Mutating a nanobody against RsfS

The target is the ribosomal silencing factor RsfS from Veillonellaceae: MNEMKEVYRIAVQAAYAKKGYDIAVLDMRSTSLMADNFVIVSARNAKQAQAIADNIDEFLKKDGYLVRHKEGYAGGSWILLDAGETVVHIFTEAEREYYGLENVWADVERIPFDGEQYE

The starting nanobody, numbered sequentially rather than by an antibody scheme, is: QVQLVETGGGLVQPGGSLKLSCAASGSISSFILMGWYRQAPGKQRELVATMFDDVALMSEDSVKGRFTISRDNAKNTVYLQMNSLKPEDTAVYYCNAVDREDLDVKYWGQGTQVTVSS

Backbone model:
Amino acid sequence: MNEMKEVYRIAVQAAYAKKGYDIAVLDMRSTSLMADNFVIVSARNAKQAQAIADNIDEFLKKDGYLVRHKEGYAGGSWILLDAGETVVHIFTEAEREYYGLENVWADVERIPFDGEQYE
Amino acid sequence: QVQLVETGGGLVQPGGSLKLSCAASGSISSFILMGWYRQAPGKQRELVATMFDDVALMSEDSVKGRFTISRDNAKNTVYLQMNSLKPEDTAVYYCNAVDREDLDVKYWGQGTQVTVSS
């Protein structure tokens, strides 16, 4: 079991491998009782969002982590993956705009990740 | 089938306070998202504050300490406390909720008018 890996890093890697974009990791420790961070991923459409979710699930399983809950998969416009300390939110670009989430997440502190490998 | 009813809007002077309520016809624990949008005349609807998977997310104004979102699960109600109101807060405030088990199922209230004017 690889206990030293950070779940959000695995999720970010898996999302980039399926062409997820505008990826951010939000530090939720000061605002959430349940999650340490959110991983936010954009997808162009529902099919890509589903592919991203599947790849994240697969990568986490290979490293010994579980997605305990998955919501919104069938619709694909907003998919939630609950991996415990990390919650992944995959939005189509239209759904992300629908909620206006950039306006509220701009003030949430970001956790840096190595984006040069994935950009 | 879930219905959302907003109350608490009205006319208030600058610097005043209002508390908006959004009562749901069902359990609010069944929502992944429940919160407040506003739309001023001629502007796009914008997110003000939401309980997002039990995390309170606030707009820039709410982060500056003027607005607070809270909920009462026993009353199936989400609140928006608005303090130090400014004329630019004038808008129709809408309650929105998204079902936890089906994120494509969304609910909107009819809105409540907030007017900040001397």
């Amino acid at each position: 079991m690889n206990e030293m890996k950070e779940v959000y890093r695995i999720a970010v890697q898996a999302a980039y491998a399926k062409k997820g974009y505008d990826i951010a990791v939000l530090d939720m420790r000061s605002t959430s009782l349940m999650a340490d961070n959110f991983v936010i991923v954009s997808a162009r459409n529902a099919k890509q969002a589903q592919a991203i979710a599947d790849n994240i699930d697969e990568f986490l399983k290979k490293d010994g982590y579980l997605v305990r809950h998955k919501e919104g998969y069938a619709g694909g416009s907003w998919i939630l993956l609950d991996a415990g300390e990390t919650v992944v939110h995959i939005f189509t670009e239209a759904e992300r705009e629908y909620y206006g989430l950039e306006n509220v997440w701009a003030d949430v502190e970001r956790i840096p990740f190595d984006g040069e490998q994935y950009e | 089938q879930v219905q959302l009813v907003e109350t608490g809007g009205g006319l208030v002077q600058p610097g005043g306070s209002l508390k908006l309520s959004c009562a749901a016809s069902g359990s609010i624990s069944s929502f992944i998202l429940m919160g407040w949008y506003r739309q001023a005349p001629g502007k796009q609807r914008e997110l003000v504050a939401t309980m997002f998977d039990d995390v309170a997310l606030m707009s820039e104004d709410s982060v500056k300490g003027r607005f607070t979102i809270s909920r009462d699960n026993a009353k199936n109600t989400v609140y928006l406390q608005m303090n130090s109101l400014k004329p630019e807060d004038t808008a129709v405030y809408y309650c929105n909720a998204v079902d936890r088990e089906d994120l494509d199922v969304k609910y909107w209230g009819q809105g409540t008018q907030v007017t900040v004017s001397s």

All structures and effects here come from computational prediction, and none has been measured.

What does I32T do in the binder's CDR1?

Result: The calculation disfavors it. I32 rests against the target's W78 and L80, and with threonine there the complex can no longer be modelled reliably. In this setting, the smaller, more polar side chain probably covers that hydrophobic patch less well.

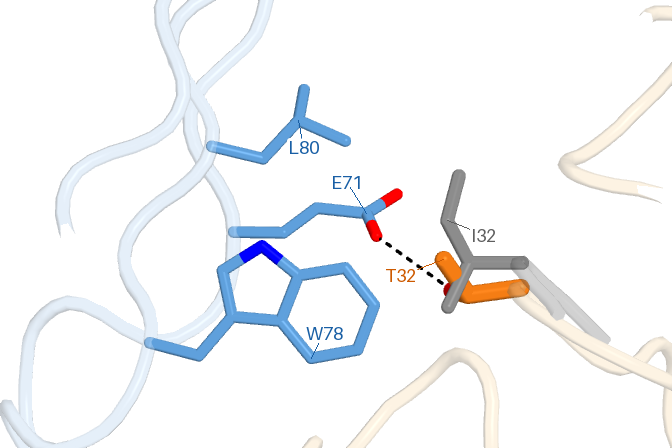
I32T near target E71, W78 and L80, with the old side chain gray, the new one orange and target residues blue. Throughout, dashed lines are the polar contacts of just the one model drawn; the text goes by what most predictions agree on, which may be fewer bonds.

How does D53G fare in CDR2?

Result: The mutant is a poorer predicted binder. D53 only grazes the target's V87, yet the glycine version has no dependable placement. So faint a contact hardly explains the loss; the aspartate may help shape the loop.

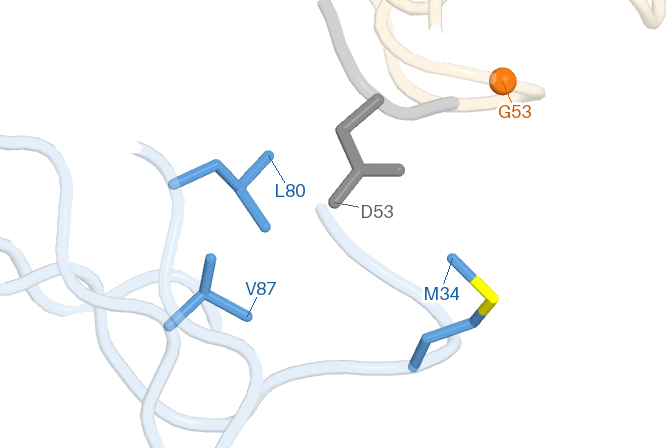
D53G laid onto the earlier design's pose, near target M34, L80 and V87.

What if CDR3 takes L103W and K106Y together?

Result: The predicted effect is strongly negative. L103 lies against the target's E71, G72 and W78, while K106 forms a salt bridge with target E95 and leans on Y98 and Y99. The mutant's binding mode is uncertain. Tryptophan may be too bulky and tyrosine lacks the charge for the salt bridge, but their effects cannot be separated.

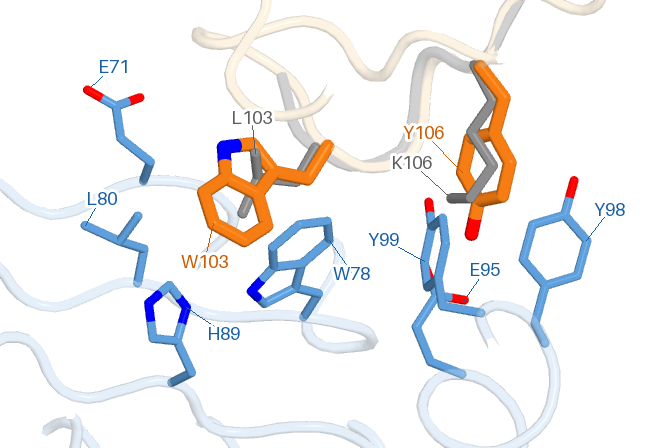
L103W and K106Y laid onto the earlier design's pose, with target E71, W78, E95, Y98 and Y99.

And D53R in CDR2, paired with D104G in CDR3?

Result: This mutant is expected to be a weaker binder. Both aspartates sit at the fringe, D53 brushing target V87 and D104 brushing G75 and S77. The mutant finds no trustworthy pose, which those slight contacts do not account for. Either the charge reversal or the flexible glycine could contribute.

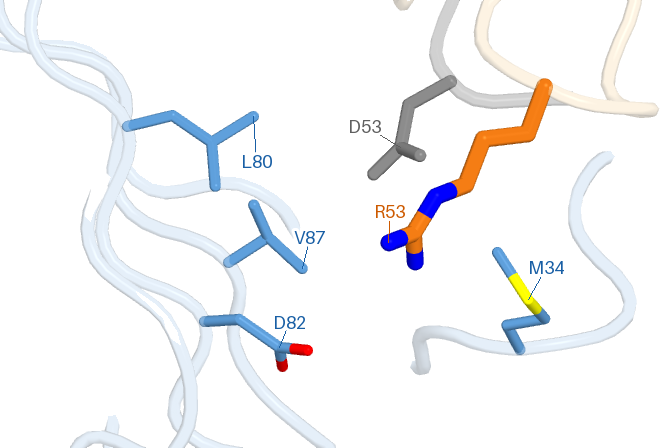
D53R laid onto the earlier design's pose, near target M34, L80, D82 and V87.

What comes of D102T in CDR3?

Result: The calculation is essentially indifferent. Neither side chain makes lasting contact with the target, and although binder L57 loses touch with target W105, this makes little difference. The starting sequence remains the best design so far.

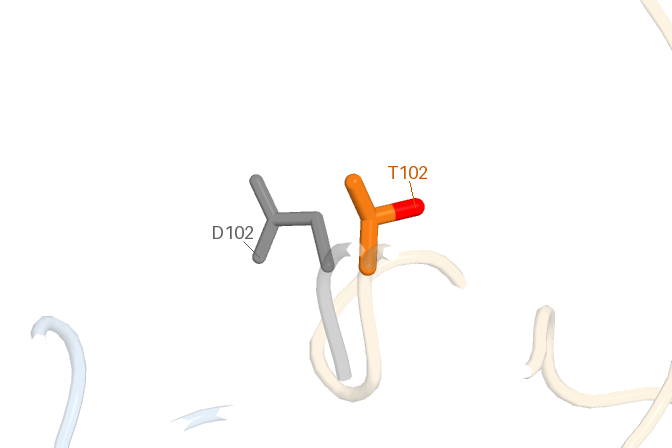
D102T, with no target residue close enough to be drawn.

How about V55T in CDR2 with K106F in CDR3?

Result: The pair is disfavored by the calculation. V55 nestles against the target's M28, T31 and S32, and threonine puts a hydroxyl in place of one of its methyl groups. Phenylalanine cannot reproduce the salt bridge from K106 to target E95. The mutant cannot be placed with confidence, and either change could be responsible.

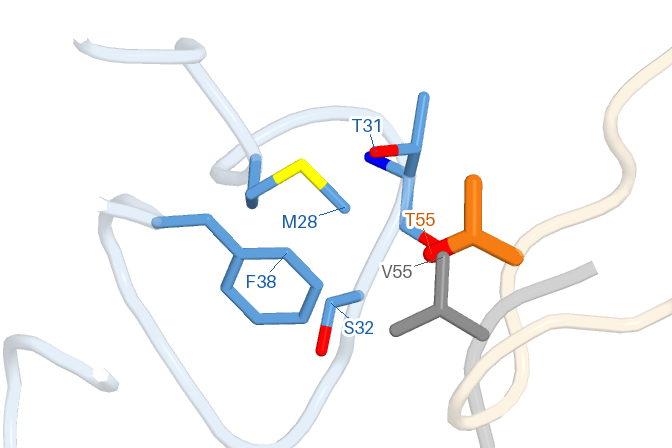
V55T beside target M28, T31, S32 and F38.

Does M58Q in CDR2 change the prediction?

Result: Its predicted effect is negative. M58 makes only glancing contact with target V104, and the more polar glutamine leaves the docking uncertain. The contacts offer no clear reason.

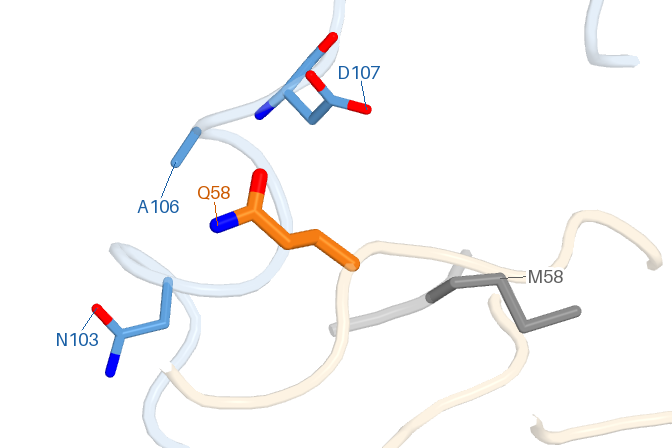
M58Q near target N103, A106 and D107.

What happens with N96W at the base of CDR3?

Result: A weaker binder is expected. N96 just reaches the target's Y99, and no reliable complex emerges with tryptophan. A large ring might crowd that tyrosine, which the binder's L33, Y37, V98 and K106 already surround.

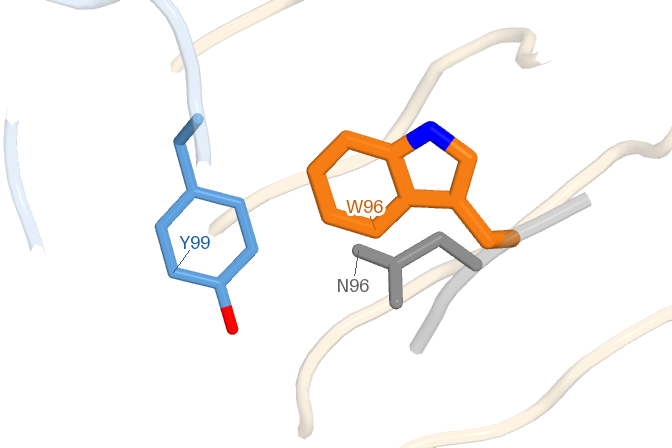
N96W beside target Y99.

Where do F31L in CDR1 and L103G in CDR3 lead?

Result: Together they make a poorer predicted binder, with no settled pose. F31 has no persistent target contact, whereas glycine at 103 removes the side chain that covers target E71, G72 and W78. That is the more obvious suspect, though F31L could matter through loop shape.

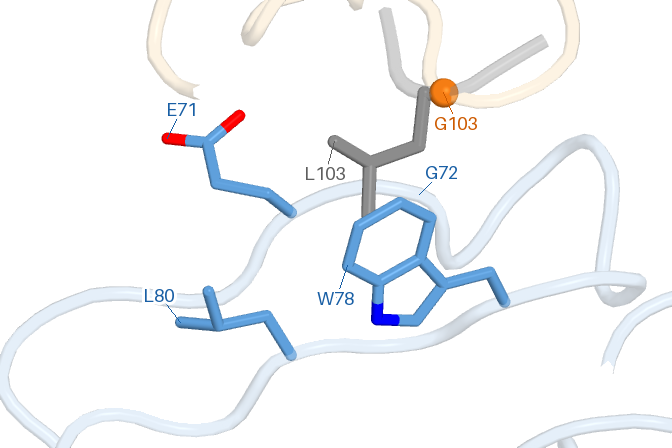
L103G laid onto the earlier design's pose, near target E71, G72, W78 and L80.

What does L103D do on its own?

Result: It is disfavored, and the modelled placement is again unreliable. Aspartate would bring a negative charge near the target's E71 and offer little hydrophobic surface to W78. Together with the tryptophan and glycine mutants, this suggests that the site suits a medium-sized aliphatic side chain.

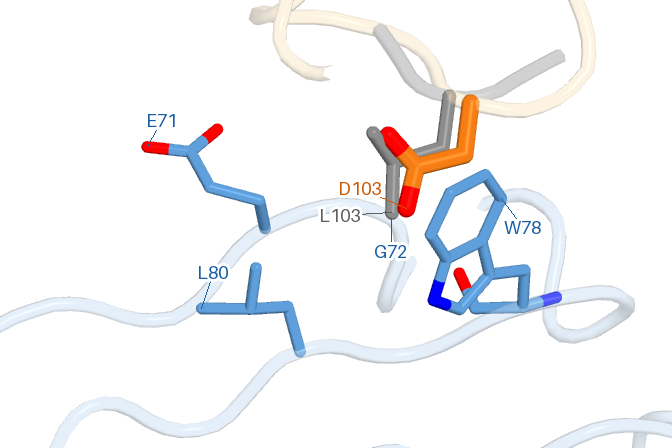
L103D laid onto the earlier design's pose, near target E71, G72, W78 and L80.

What if L33M in CDR1 is combined with D102T?

Result: The calculation favors the pair, which becomes the best design so far. Binder L33 touched target W78 and Y99; methionine keeps only the Y99 contact, and T102 now skims target G72. Elsewhere, binder D54 settles against target S32, hydrogen bonding to it and to the backbone of target L33. Since D102T alone changed little, the flexible methionine may be what lets CDR2 seat differently, though the two mutations could cooperate.

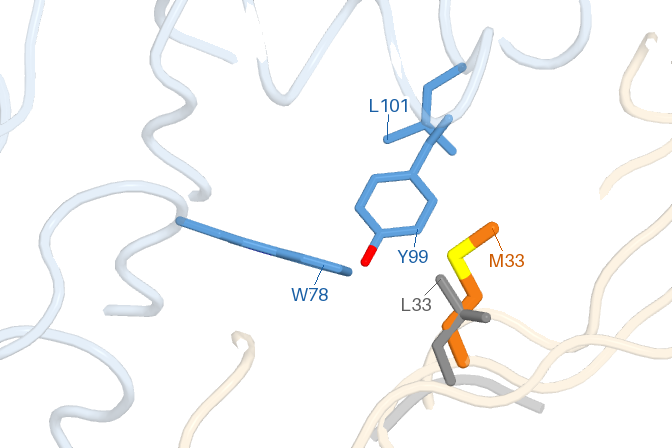
L33M with target W78, Y99 and L101.

On that background, what does F52L do in CDR2?

Result: Predicted binding is about unchanged, so the mutation is not kept. F52 meets the target's F38, W78, H89, L101 and W105. Leucine holds on to F38, W78 and H89, while binder E60 comes up against target D107. An aromatic ring seems dispensable in this largely hydrophobic pocket.

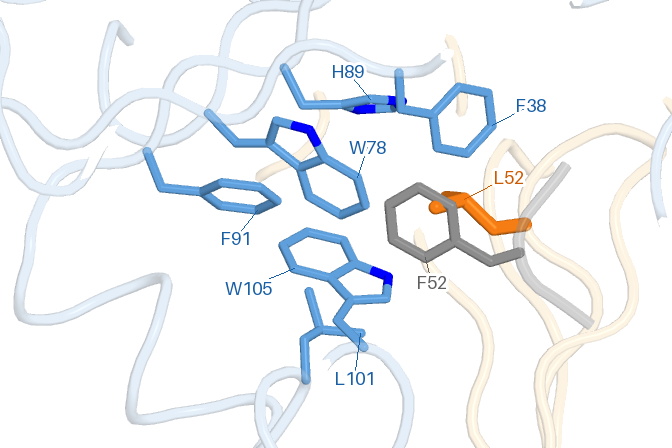
F52L among target F38, W78, H89, F91, L101 and W105.

What about L57M in CDR2 with V98P in CDR3?

Result: This mutant is expected to be a much weaker binder. L57 sits on target V104 and V98 on target Y99, and with both replaced the pose becomes doubtful. Proline removes a backbone hydrogen-bond donor and could distort CDR3, but a cost from methionine cannot be excluded.

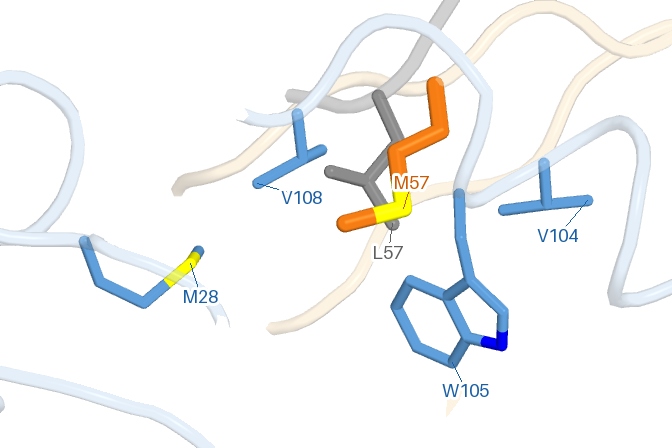
L57M near target M28, V104, W105 and V108.

How does the calculation treat V55Q in CDR2?

Result: The predicted effect is negative. Glutamine keeps valine's contacts with target M28 and T31 and adds a hydrogen bond to T31, but it no longer touches S32. Neighboring binder D54 also loses its hydrogen bonds to target S32 and the L33 backbone. The longer side chain apparently gains its own bond at its neighbor's expense.

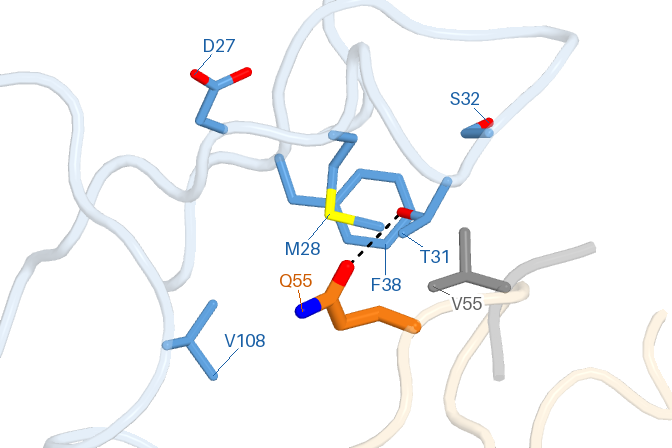
V55Q near target M28, T31, S32 and F38.

What follows when I32T in CDR1 joins F52I in CDR2?

Result: The mutant is a better predicted binder, and both mutations are carried forward. Binder T32 gives up isoleucine's contact with target L80, stays on W78, and now touches and hydrogen bonds to E71. Binder R100 also forms a salt bridge with E71. I52 retains only W78 and H89 from phenylalanine's pocket, and binder V55 moves off target T31 and S32.

I32T alone was disfavored in the starting sequence, so its value appears to depend on context. The smaller residue at 52, or the earlier mutations, may allow a shift that brings the hydroxyl to E71. Neither new mutation can be credited separately.

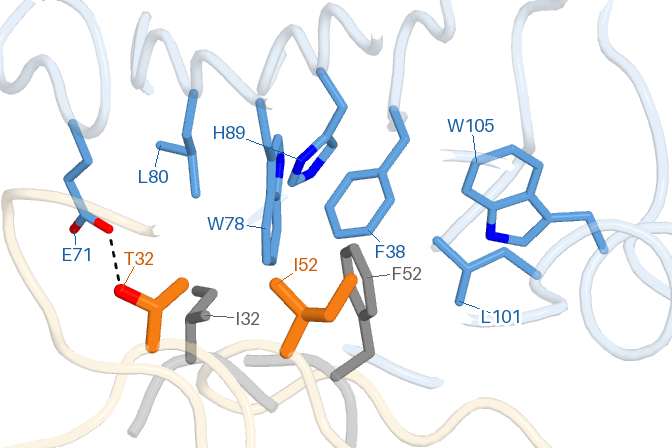
F52I and I32T with target F38, E71, W78, L80 and H89.

What is the effect of D99E in CDR3?

Result: A stronger binder is expected, and the mutation is kept. Neither aspartate nor glutamate here holds steadily to the target. However, the backbone of binder E101 gains a hydrogen bond to target E71, while I52 loses contact with target W78. The longer side chain probably acts indirectly, by adjusting the loop.

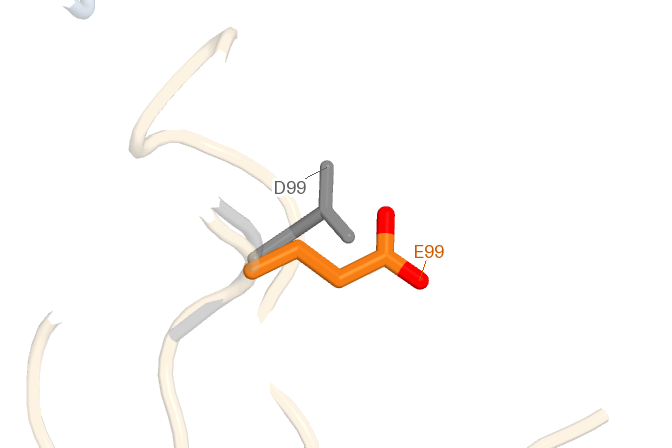
D99E, with no target residue near enough to be shown.

The best design overall carries I32T, L33M, F52I, D99E and D102T. It is a far better predicted binder than the start, and its interface is modelled with confidence.

Its sequence is: QVQLVETGGGLVQPGGSLKLSCAASGSISSFTMMGWYRQAPGKQRELVATMIDDVALMSEDSVKGRFTISRDNAKNTVYLQMNSLKPEDTAVYYCNAVERETLDVKYWGQGTQVTVSS

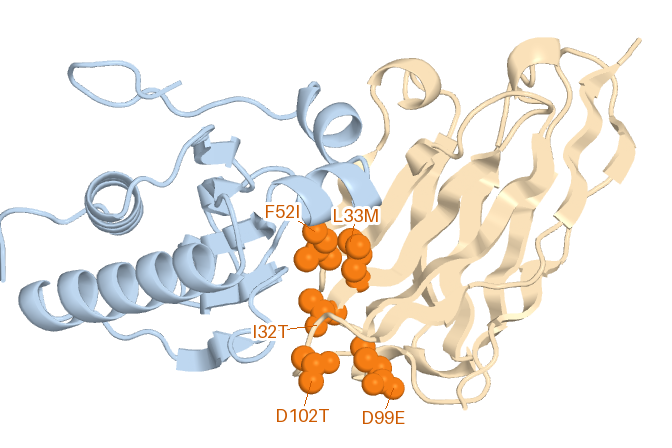
The whole final complex, with the target pale blue, the binder pale orange and side chains that differ from the start as orange spheres.

What, then, does this target want from a binder? The predictions favor hydrophobic cover for its W78 and Y99, supplied by binder M33 and V98, with leucine at 103 also on W78. Binder L47, V55 and L57 extend that cover across target M28, F38, L101, V104 and W105. Position 52 can do without an aromatic ring.

Around this core, they favor well-placed polar partners. Target E71 takes the binder's T32 hydroxyl, R100 charge and E101 backbone, which also bonds to target G72. Binder D54 holds target S32 and the L33 backbone, and K106 pairs with target E95. From the framework, Y37 hydrogen bonds to the backbone of target Y99 and W108 to Y98.

The predictions argue against aspartate at binder position 103, glutamine at 55 or 58, tryptophan at 96 and glycine at 53. Proline at 98, aromatics at 106, and tryptophan or glycine at 103 are also suspect, though seen only in paired mutations. Finally, they favor judging each mutation in context, since a threonine disfavored in one sequence can belong in another, and a residue that never steadily touches the target can still improve predicted binding.